# Antibody substitutions against cystatin cpi-2

The target was cystatin cpi-2 from Brugia malayi.

Target sequence: LIHRREIPHMESKGQMQRGQVLLGGWQERSPEDNEILELLPSVLTKVNQQSNDEYHLMPIKLLNVSSQVVAGVKYKMEVQVARSECKKSASEQVNLKTCKKLEGHPDQVMTLEVWEKPWEDFLQVNILETKVLSSV

Starting antibody Fv, numbered sequentially along each chain: VH: EVQLVESGGGLVQPGGSLRLSCAASGFTFSDHQMNWVRQAPGKGLEWVSWINRDGSRTHYADSVKGRFTISRDNAKNSLSLQMNSLRDEDTAVYYCARDKKKGDHIAMDVWGQGTTVTVSS VL: DIQMTQSPSSVSASVGDRVTITCRASQGIDDYLAWYQQKPGKAPKFLIYADGTLDSGVPSRFSGSGSGTDFTLTISSLQPEDFATYYCLQWYSIPLTFGGGTKVEIK

Backbone model:
């Protein structure tokens, strides 16, 4: 009779784990997730509606993101943004995907809370923090 | 009559690709969000993907992210699912389904008859 | 992801029996749930929202109740056409998830 031992499937010590659950039911997400990146132009449109900057801000890079399961989904994200050459004074609807970065200004990192209910066509964005990146 | 008709299923080798289509008729297609749902032989239902009314927003099950792409052409009343890098576990009947809202609730109220995808060597 | 645990996985019943099927969500989903019926070789058919509202043409012997994490579908007097597999689906969050199904069979 062959003695069976437990399968050595135990997680190895020292192995880095990704997607750890954060406090308050938040879960770490990949900044390369195309579904989240797809949302960034709409998120920045909401940010720009709350800003008195002369230029539309455009997304440069999603630095990190976590999500929380609620009705729909909530994200907490840090997004690197920059002023674009697209002015808010223009009368036409801006498409952030076609805007070019305005040179000569430092990028910013915004911490955002985003609540999306996709089936309700609902998107709400709160700006939690804005930090201007050092030019040096 | 409200109707959804899937097509494009077939036999494909692992690593291959297929494009499924869903033709809509009898209703205003552009007013409805759409889904793909699959069912492996002898198994339960698995949601695969969702697309909003104008196609600007999509979502996918983790098992298909990066391999499948949902799209729609509202002028042609058609929904598509491009399936790449197919695996044995993708073998299933694939249904398209339309969403119906009632207040804050939603359901998939109209389904096609399905199209069969078989991935095998 | 929200997991939907359906029970029982199958039930053997006779015409006229009362059948109760349950779904339990791994977290609160309010009343964001829908029930579907599927007969062999056919597409699923939408039956009922969690609030008990029936789809058009669904017989009144079907009823649905529950909120939060625990939901039930009840067939008050089973008919021959009700032998099928039943699924719940949550719409609370992405990804959408079905329960594992409950097969209702002839005893």

All structures and binding effects described here came from computation, not from measurement.

## Round 1

The modeled complex suggested that lysine in place of heavy-chain Thr58, in CDR-H2, did not change binding relative to the starting design, which remained the incumbent. Threonine had hydrogen-bonded to target Glu38 through both backbone and side chain. Lysine only grazed Glu35 and Glu38, forming no salt bridge despite its complementary charge.

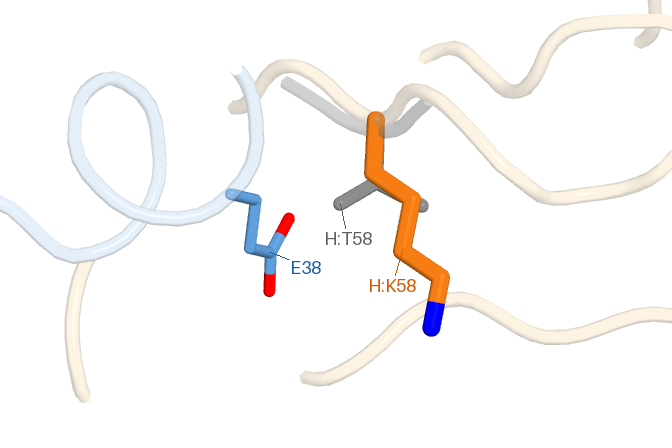
Lysine (orange) in place of heavy-chain Thr58 (gray), with target Glu38 (blue). Dashes in these pictures mark polar contacts in a single prediction; the text follows the consensus of the predictions, so the two can differ.

## Round 2

With lysine in place of heavy-chain Arg53, in CDR-H2, the predicted interface was plausibly as stable as before. Arginine had formed a salt bridge with target Asp121, whereas the shorter lysine found no lasting partner. The bridge therefore seemed dispensable, although arginine stayed.

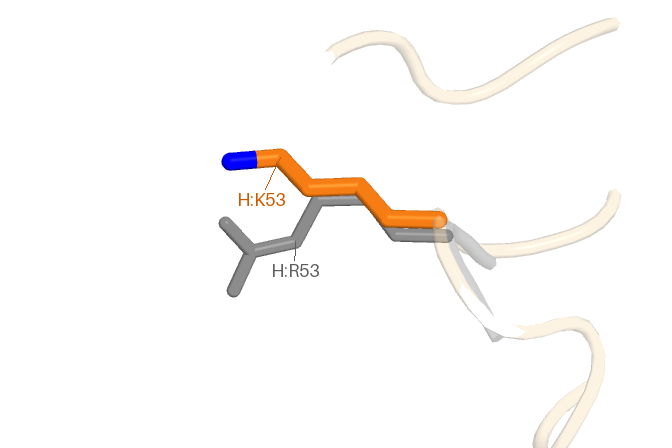
Lysine in place of heavy-chain Arg53, with the old binder overlaid on the new pose.

## Round 3

The variant with arginine in place of heavy-chain Lys101, in CDR-H3, was predicted to associate as readily as the incumbent. Arginine kept the hydrogen bond to the backbone of target Trp119 and added a salt bridge with Glu120. Contacts lost elsewhere, with target Glu35, Glu38 and Val69, may have offset this, and lysine was retained.

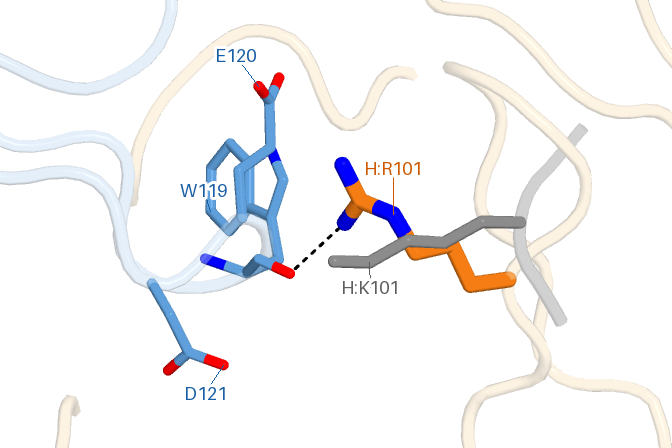
Arginine in place of heavy-chain Lys101, with target Trp119, Glu120 and Asp121.

## Round 4

Histidine in place of heavy-chain Gln33, in CDR-H1, gave slightly stronger predicted binding, and this variant became the incumbent. Glutamine had rested against target Trp119 and hydrogen-bonded to its backbone, while the histidine ring merely brushed Pro118, Trp119 and Asp121. Heavy-chain Arg57 gained packing against target Glu38, but the contacts did not clearly explain the improvement.

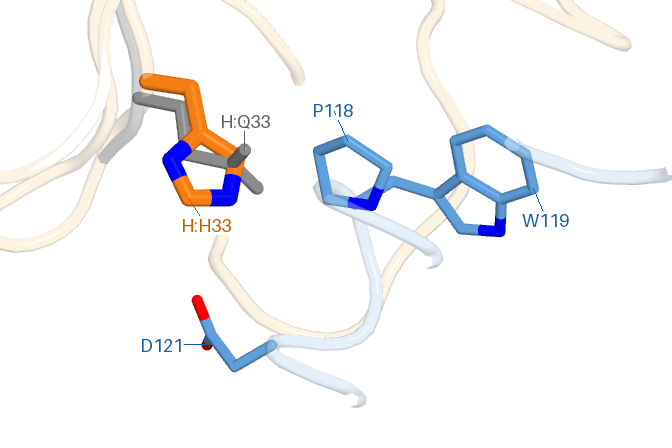
Histidine in place of heavy-chain Gln33, with target Pro118, Trp119 and Asp121.

## Round 5

Modeling suggested that methionine in place of heavy-chain Ile106, in CDR-H3, left binding about the same, so the incumbent stood. Both side chains lay against target Trp119, apparently offering its ring comparable hydrophobic cover.

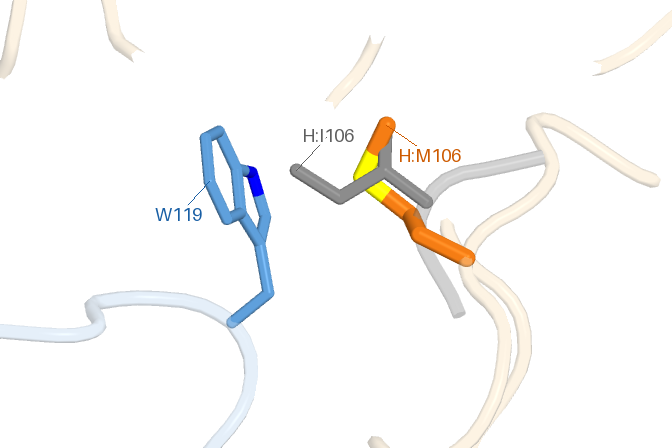
Methionine in place of heavy-chain Ile106, with target Trp119.

## Round 6

With tryptophan in place of heavy-chain Asp104, in CDR-H3, the computed interface was plausibly as stable as the incumbent's. Aspartate had scarcely reached target Trp119; tryptophan leaned on Trp119 and Glu120 and made a backbone-to-backbone hydrogen bond with Trp119. Heavy-chain Arg57 meanwhile lost its bonds to target Glu35 and Glu38, perhaps canceling the gain. The substitution was dropped.

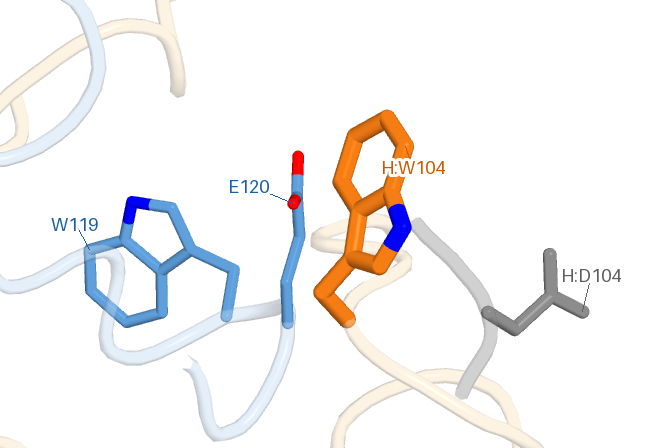
Tryptophan in place of heavy-chain Asp104, with target Trp119 and Glu120 and the old binder overlaid on the new pose.

## Round 7

The variant with tryptophan in place of heavy-chain Arg53 was expected to associate about as readily as the incumbent and was not kept. The neutral ring gave up the salt bridge with target Asp121, which instead gained a hydrogen bond from heavy-chain His33. Again the bridge appeared nonessential.

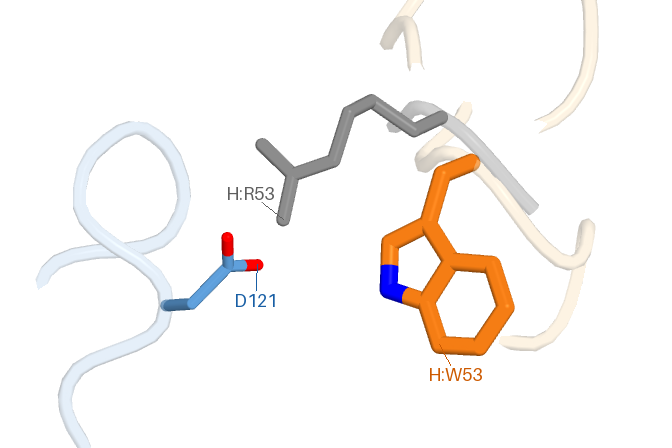
Tryptophan in place of heavy-chain Arg53, with target Asp121.

## Round 8

Lysine in place of heavy-chain Asp104 gave stronger predicted binding than the incumbent and was carried forward with heavy-chain His33. Aspartate had only skimmed target Trp119, and lysine made no persistent contact, although heavy-chain His33 now met Trp119 and light-chain Tyr32 met target Ala71. Electrostatics offered a likely explanation, since Asp104 had sat near the like-charged target Glu120 in the starting design. Neutral tryptophan had brought no improvement, so the positive charge itself may have mattered.

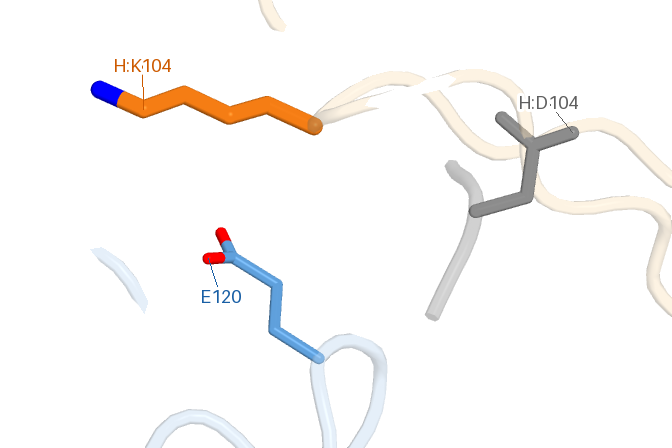
Lysine in place of heavy-chain Asp104, with target Glu120 and the old binder overlaid on the new pose.

## Round 9

The modeled complex suggested that tyrosine in place of heavy-chain Thr58 loosened binding, so threonine stayed. Tyrosine lay across target Asn34, Glu35 and Glu38 and bonded to the Asn34 backbone, but forfeited threonine's hydrogen bonds to Glu38. Lysine had shed those without penalty, so the bulky ring may have disturbed its neighbors: heavy-chain Tyr60 lost its backbone hydrogen bond to target Glu35.

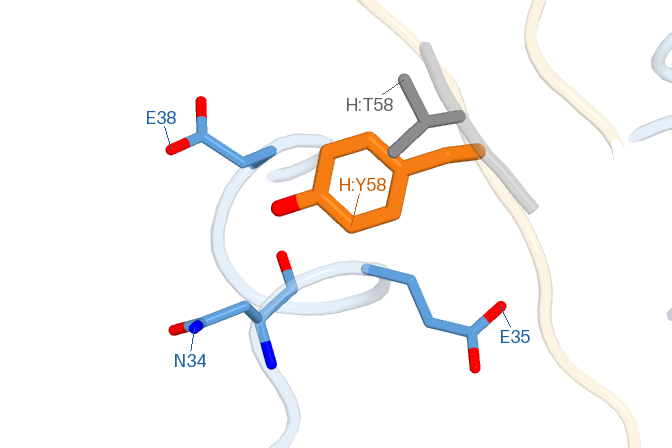
Tyrosine in place of heavy-chain Thr58, with target Asn34, Glu35 and Glu38.

## Round 10

With lysine in place of light-chain Trp91, in CDR-L3, the modeled interface was plausibly as stable as before, and the incumbent held. Tryptophan had hydrogen-bonded to target Trp119 through its own backbone. Lysine instead lay against Trp119, a contact its long aliphatic stem could support.

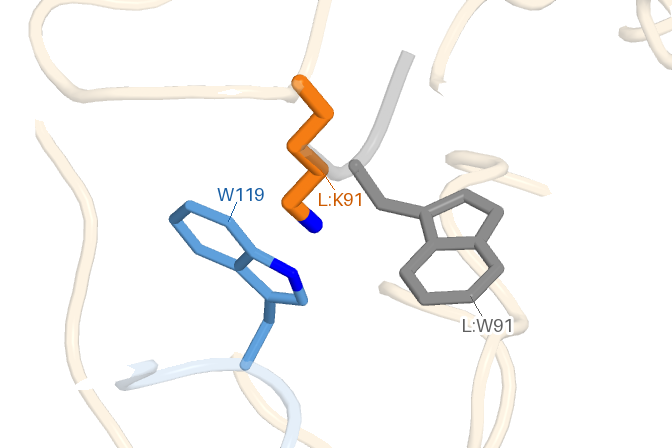
Lysine in place of light-chain Trp91, with target Trp119.

## Round 11

The variant with tyrosine in place of light-chain Leu96, in CDR-L3, was predicted to associate less readily than the incumbent and was discarded. Leucine had nestled against target Trp119, but tyrosine hardly touched it or Pro118, and light-chain Ile94 also lost contact with Trp119. The rigid, polar-tipped ring probably fitted this hydrophobic spot poorly.

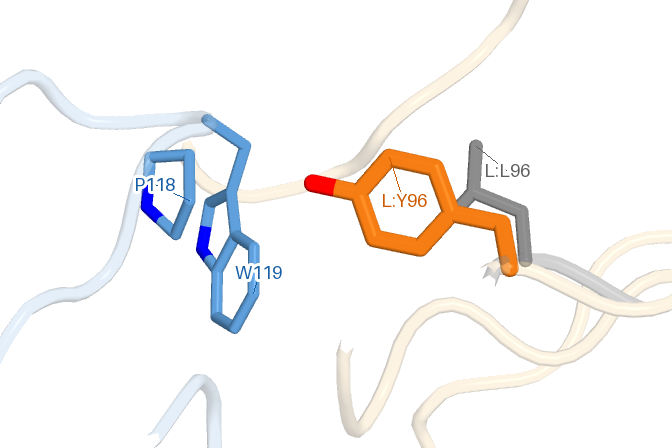
Tyrosine in place of light-chain Leu96, with target Pro118 and Trp119.

## Round 12

Lysine in place of heavy-chain Thr58, retried against the current incumbent, was again equivalent in predicted binding and was not adopted. As before, hydrogen bonds to target Glu38 gave way to glancing contacts, and heavy-chain Arg57 lost its salt bridge with that glutamate.

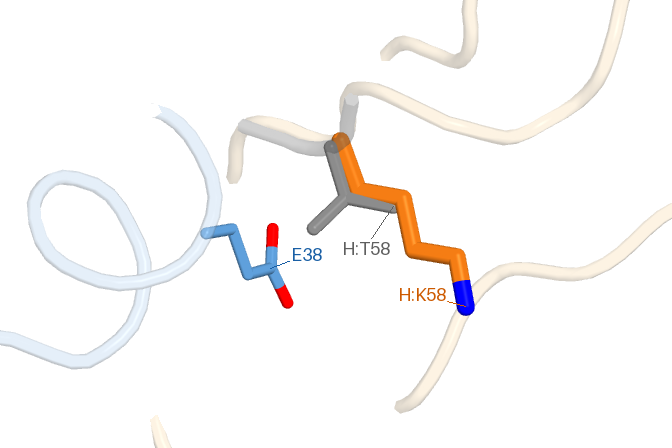
Lysine in place of heavy-chain Thr58, with target Glu38.

## Round 13

The model suggested that phenylalanine in place of heavy-chain Ile106 did not alter binding, and isoleucine remained. The ring covered target Trp119 as isoleucine had, so aromatic character seemed to add little.

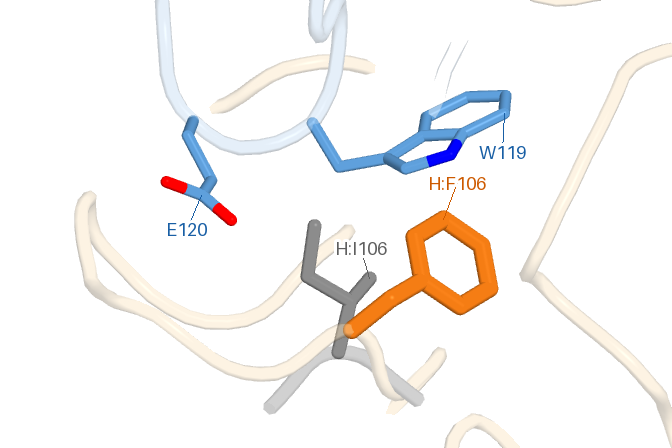
Phenylalanine in place of heavy-chain Ile106, with target Trp119 and Glu120.

## Round 14

With tyrosine in place of heavy-chain Ile106, the predicted interface was plausibly no more or less stable, leaving the incumbent unchanged. Tyrosine kept the contact with target Trp119, reached Glu120 and hydrogen-bonded to both backbones. Possibly in exchange, heavy-chain His33 lost its packing with target Trp119, as did light-chain Tyr32 with target Ala71.

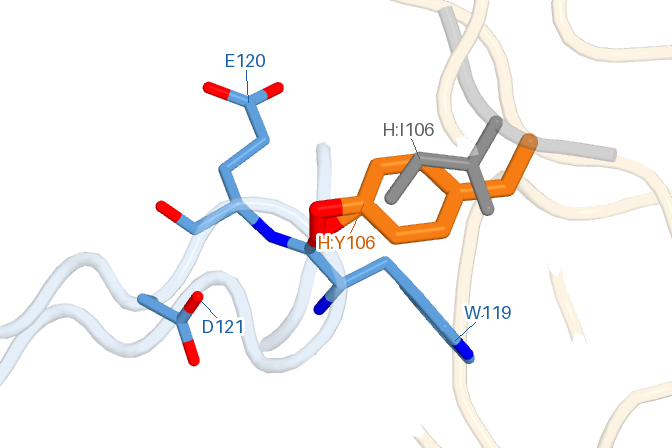
Tyrosine in place of heavy-chain Ile106, with target Trp119, Glu120 and Asp121.

## Round 15

The variant with phenylalanine in place of light-chain Trp91 was expected to associate as readily as the incumbent and was set aside. The backbone hydrogen bond to target Trp119 disappeared, leaving only faint contact. Together with the lysine result, this implied that the large indole was not required.

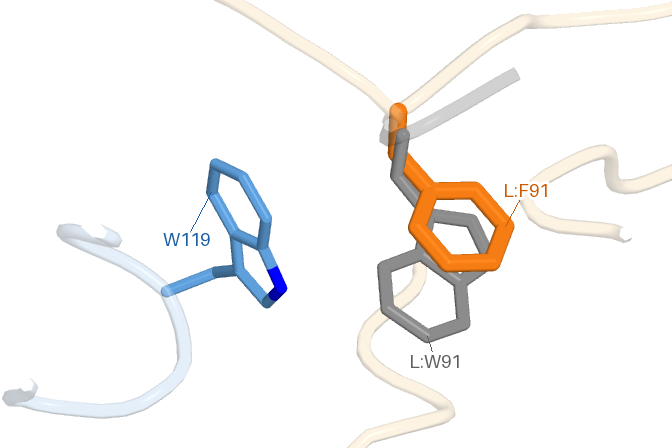
Phenylalanine in place of light-chain Trp91, with target Trp119.

## Round 16

Aspartate in place of light-chain Ser93, in CDR-L3, gave weaker computed binding than the incumbent and was rejected. Serine had lightly brushed target Val69, Val70 and Gly72. Aspartate pressed against Val69, while heavy-chain His33 lost its packing with target Trp119. Setting a charge against this nonpolar stretch probably cost hydration without supplying an ionic partner.

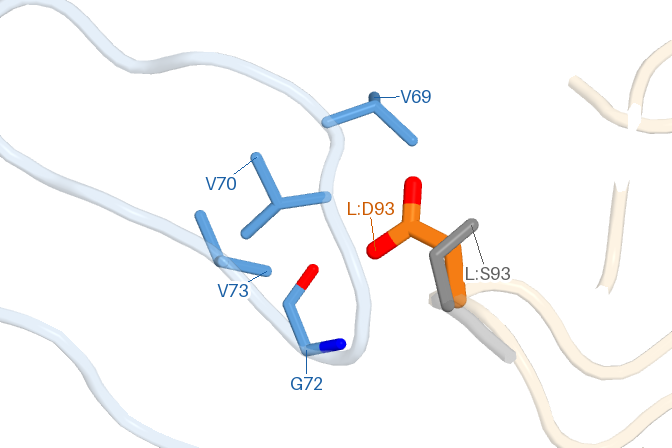
Aspartate in place of light-chain Ser93, with target Val69, Val70, Gly72 and Val73.

## Round 17

The modeled complex suggested that methionine in place of light-chain Leu96 tightened binding, and this variant became the incumbent. Like leucine, methionine sat against target Trp119. Heavy-chain His59 gained contact with target Pro118 and Trp119, and light-chain Ile94 with target Val73, although heavy-chain His33 lost its packing with Trp119. Unlike tyrosine, the flexible, unbranched side chain may have let its surroundings settle closer.

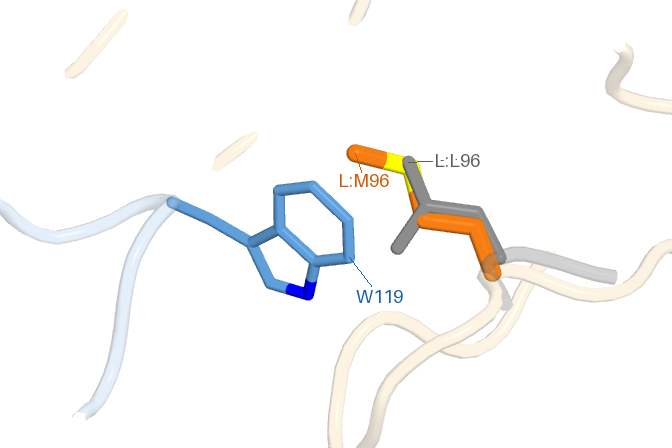
Methionine in place of light-chain Leu96, with target Trp119.

## What the predictions favored

The best design carried histidine in place of heavy-chain Gln33, lysine in place of heavy-chain Asp104 and methionine in place of light-chain Leu96. It was predicted to bind far better than the start, with a confidently modeled interface.

Final sequence: VH: EVQLVESGGGLVQPGGSLRLSCAASGFTFSDHHMNWVRQAPGKGLEWVSWINRDGSRTHYADSVKGRFTISRDNAKNSLSLQMNSLRDEDTAVYYCARDKKKGKHIAMDVWGQGTTVTVSS VL: DIQMTQSPSSVSASVGDRVTITCRASQGIDDYLAWYQQKPGKAPKFLIYADGTLDSGVPSRFSGSGSGTDFTLTISSLQPEDFATYYCLQWYSIPMTFGGGTKVEIK

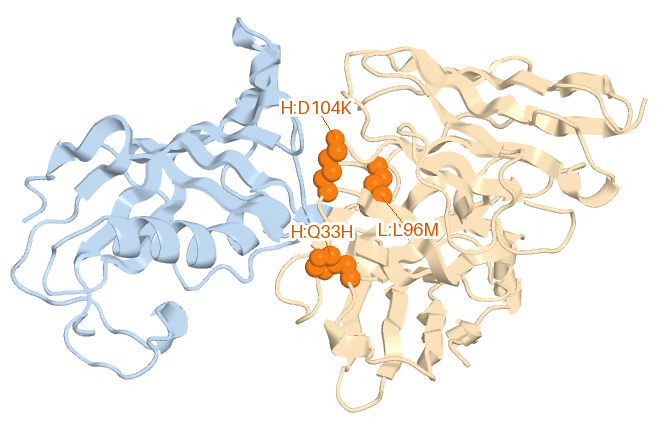
The final complex, with the target pale blue, the binder pale orange and the substituted side chains as orange spheres.

The predictions favored hydrophobic cover for target Trp119, supplied by heavy-chain Trp50, His59 and Ile106 and light-chain Trp91, Ile94 and Met96. Light-chain position 96 did best with a flexible nonpolar side chain. Heavy-chain position 106 accepted aliphatic or aromatic residues, and light-chain position 91 tolerated lysine or phenylalanine.

The target's acidic residues were met by basic and polar partners. Heavy-chain Arg57 bridged to target Glu38 and Glu116, while heavy-chain Thr58, His59 and Tyr60 hydrogen-bonded to Glu38 or Glu35. Lysine was preferred at heavy-chain position 104, near target Glu120, and histidine slightly at heavy-chain position 33, near target Asp121. Light-chain Tyr92 held the target's uncharged Val70 to Gly72 loop through packing and hydrogen bonds.

The predictions argued against tyrosine at heavy-chain position 58 or light-chain position 96, and against aspartate at light-chain position 93 or heavy-chain position 104. They tended not to reward extra contacts at one residue when these came at the expense of the surrounding interface.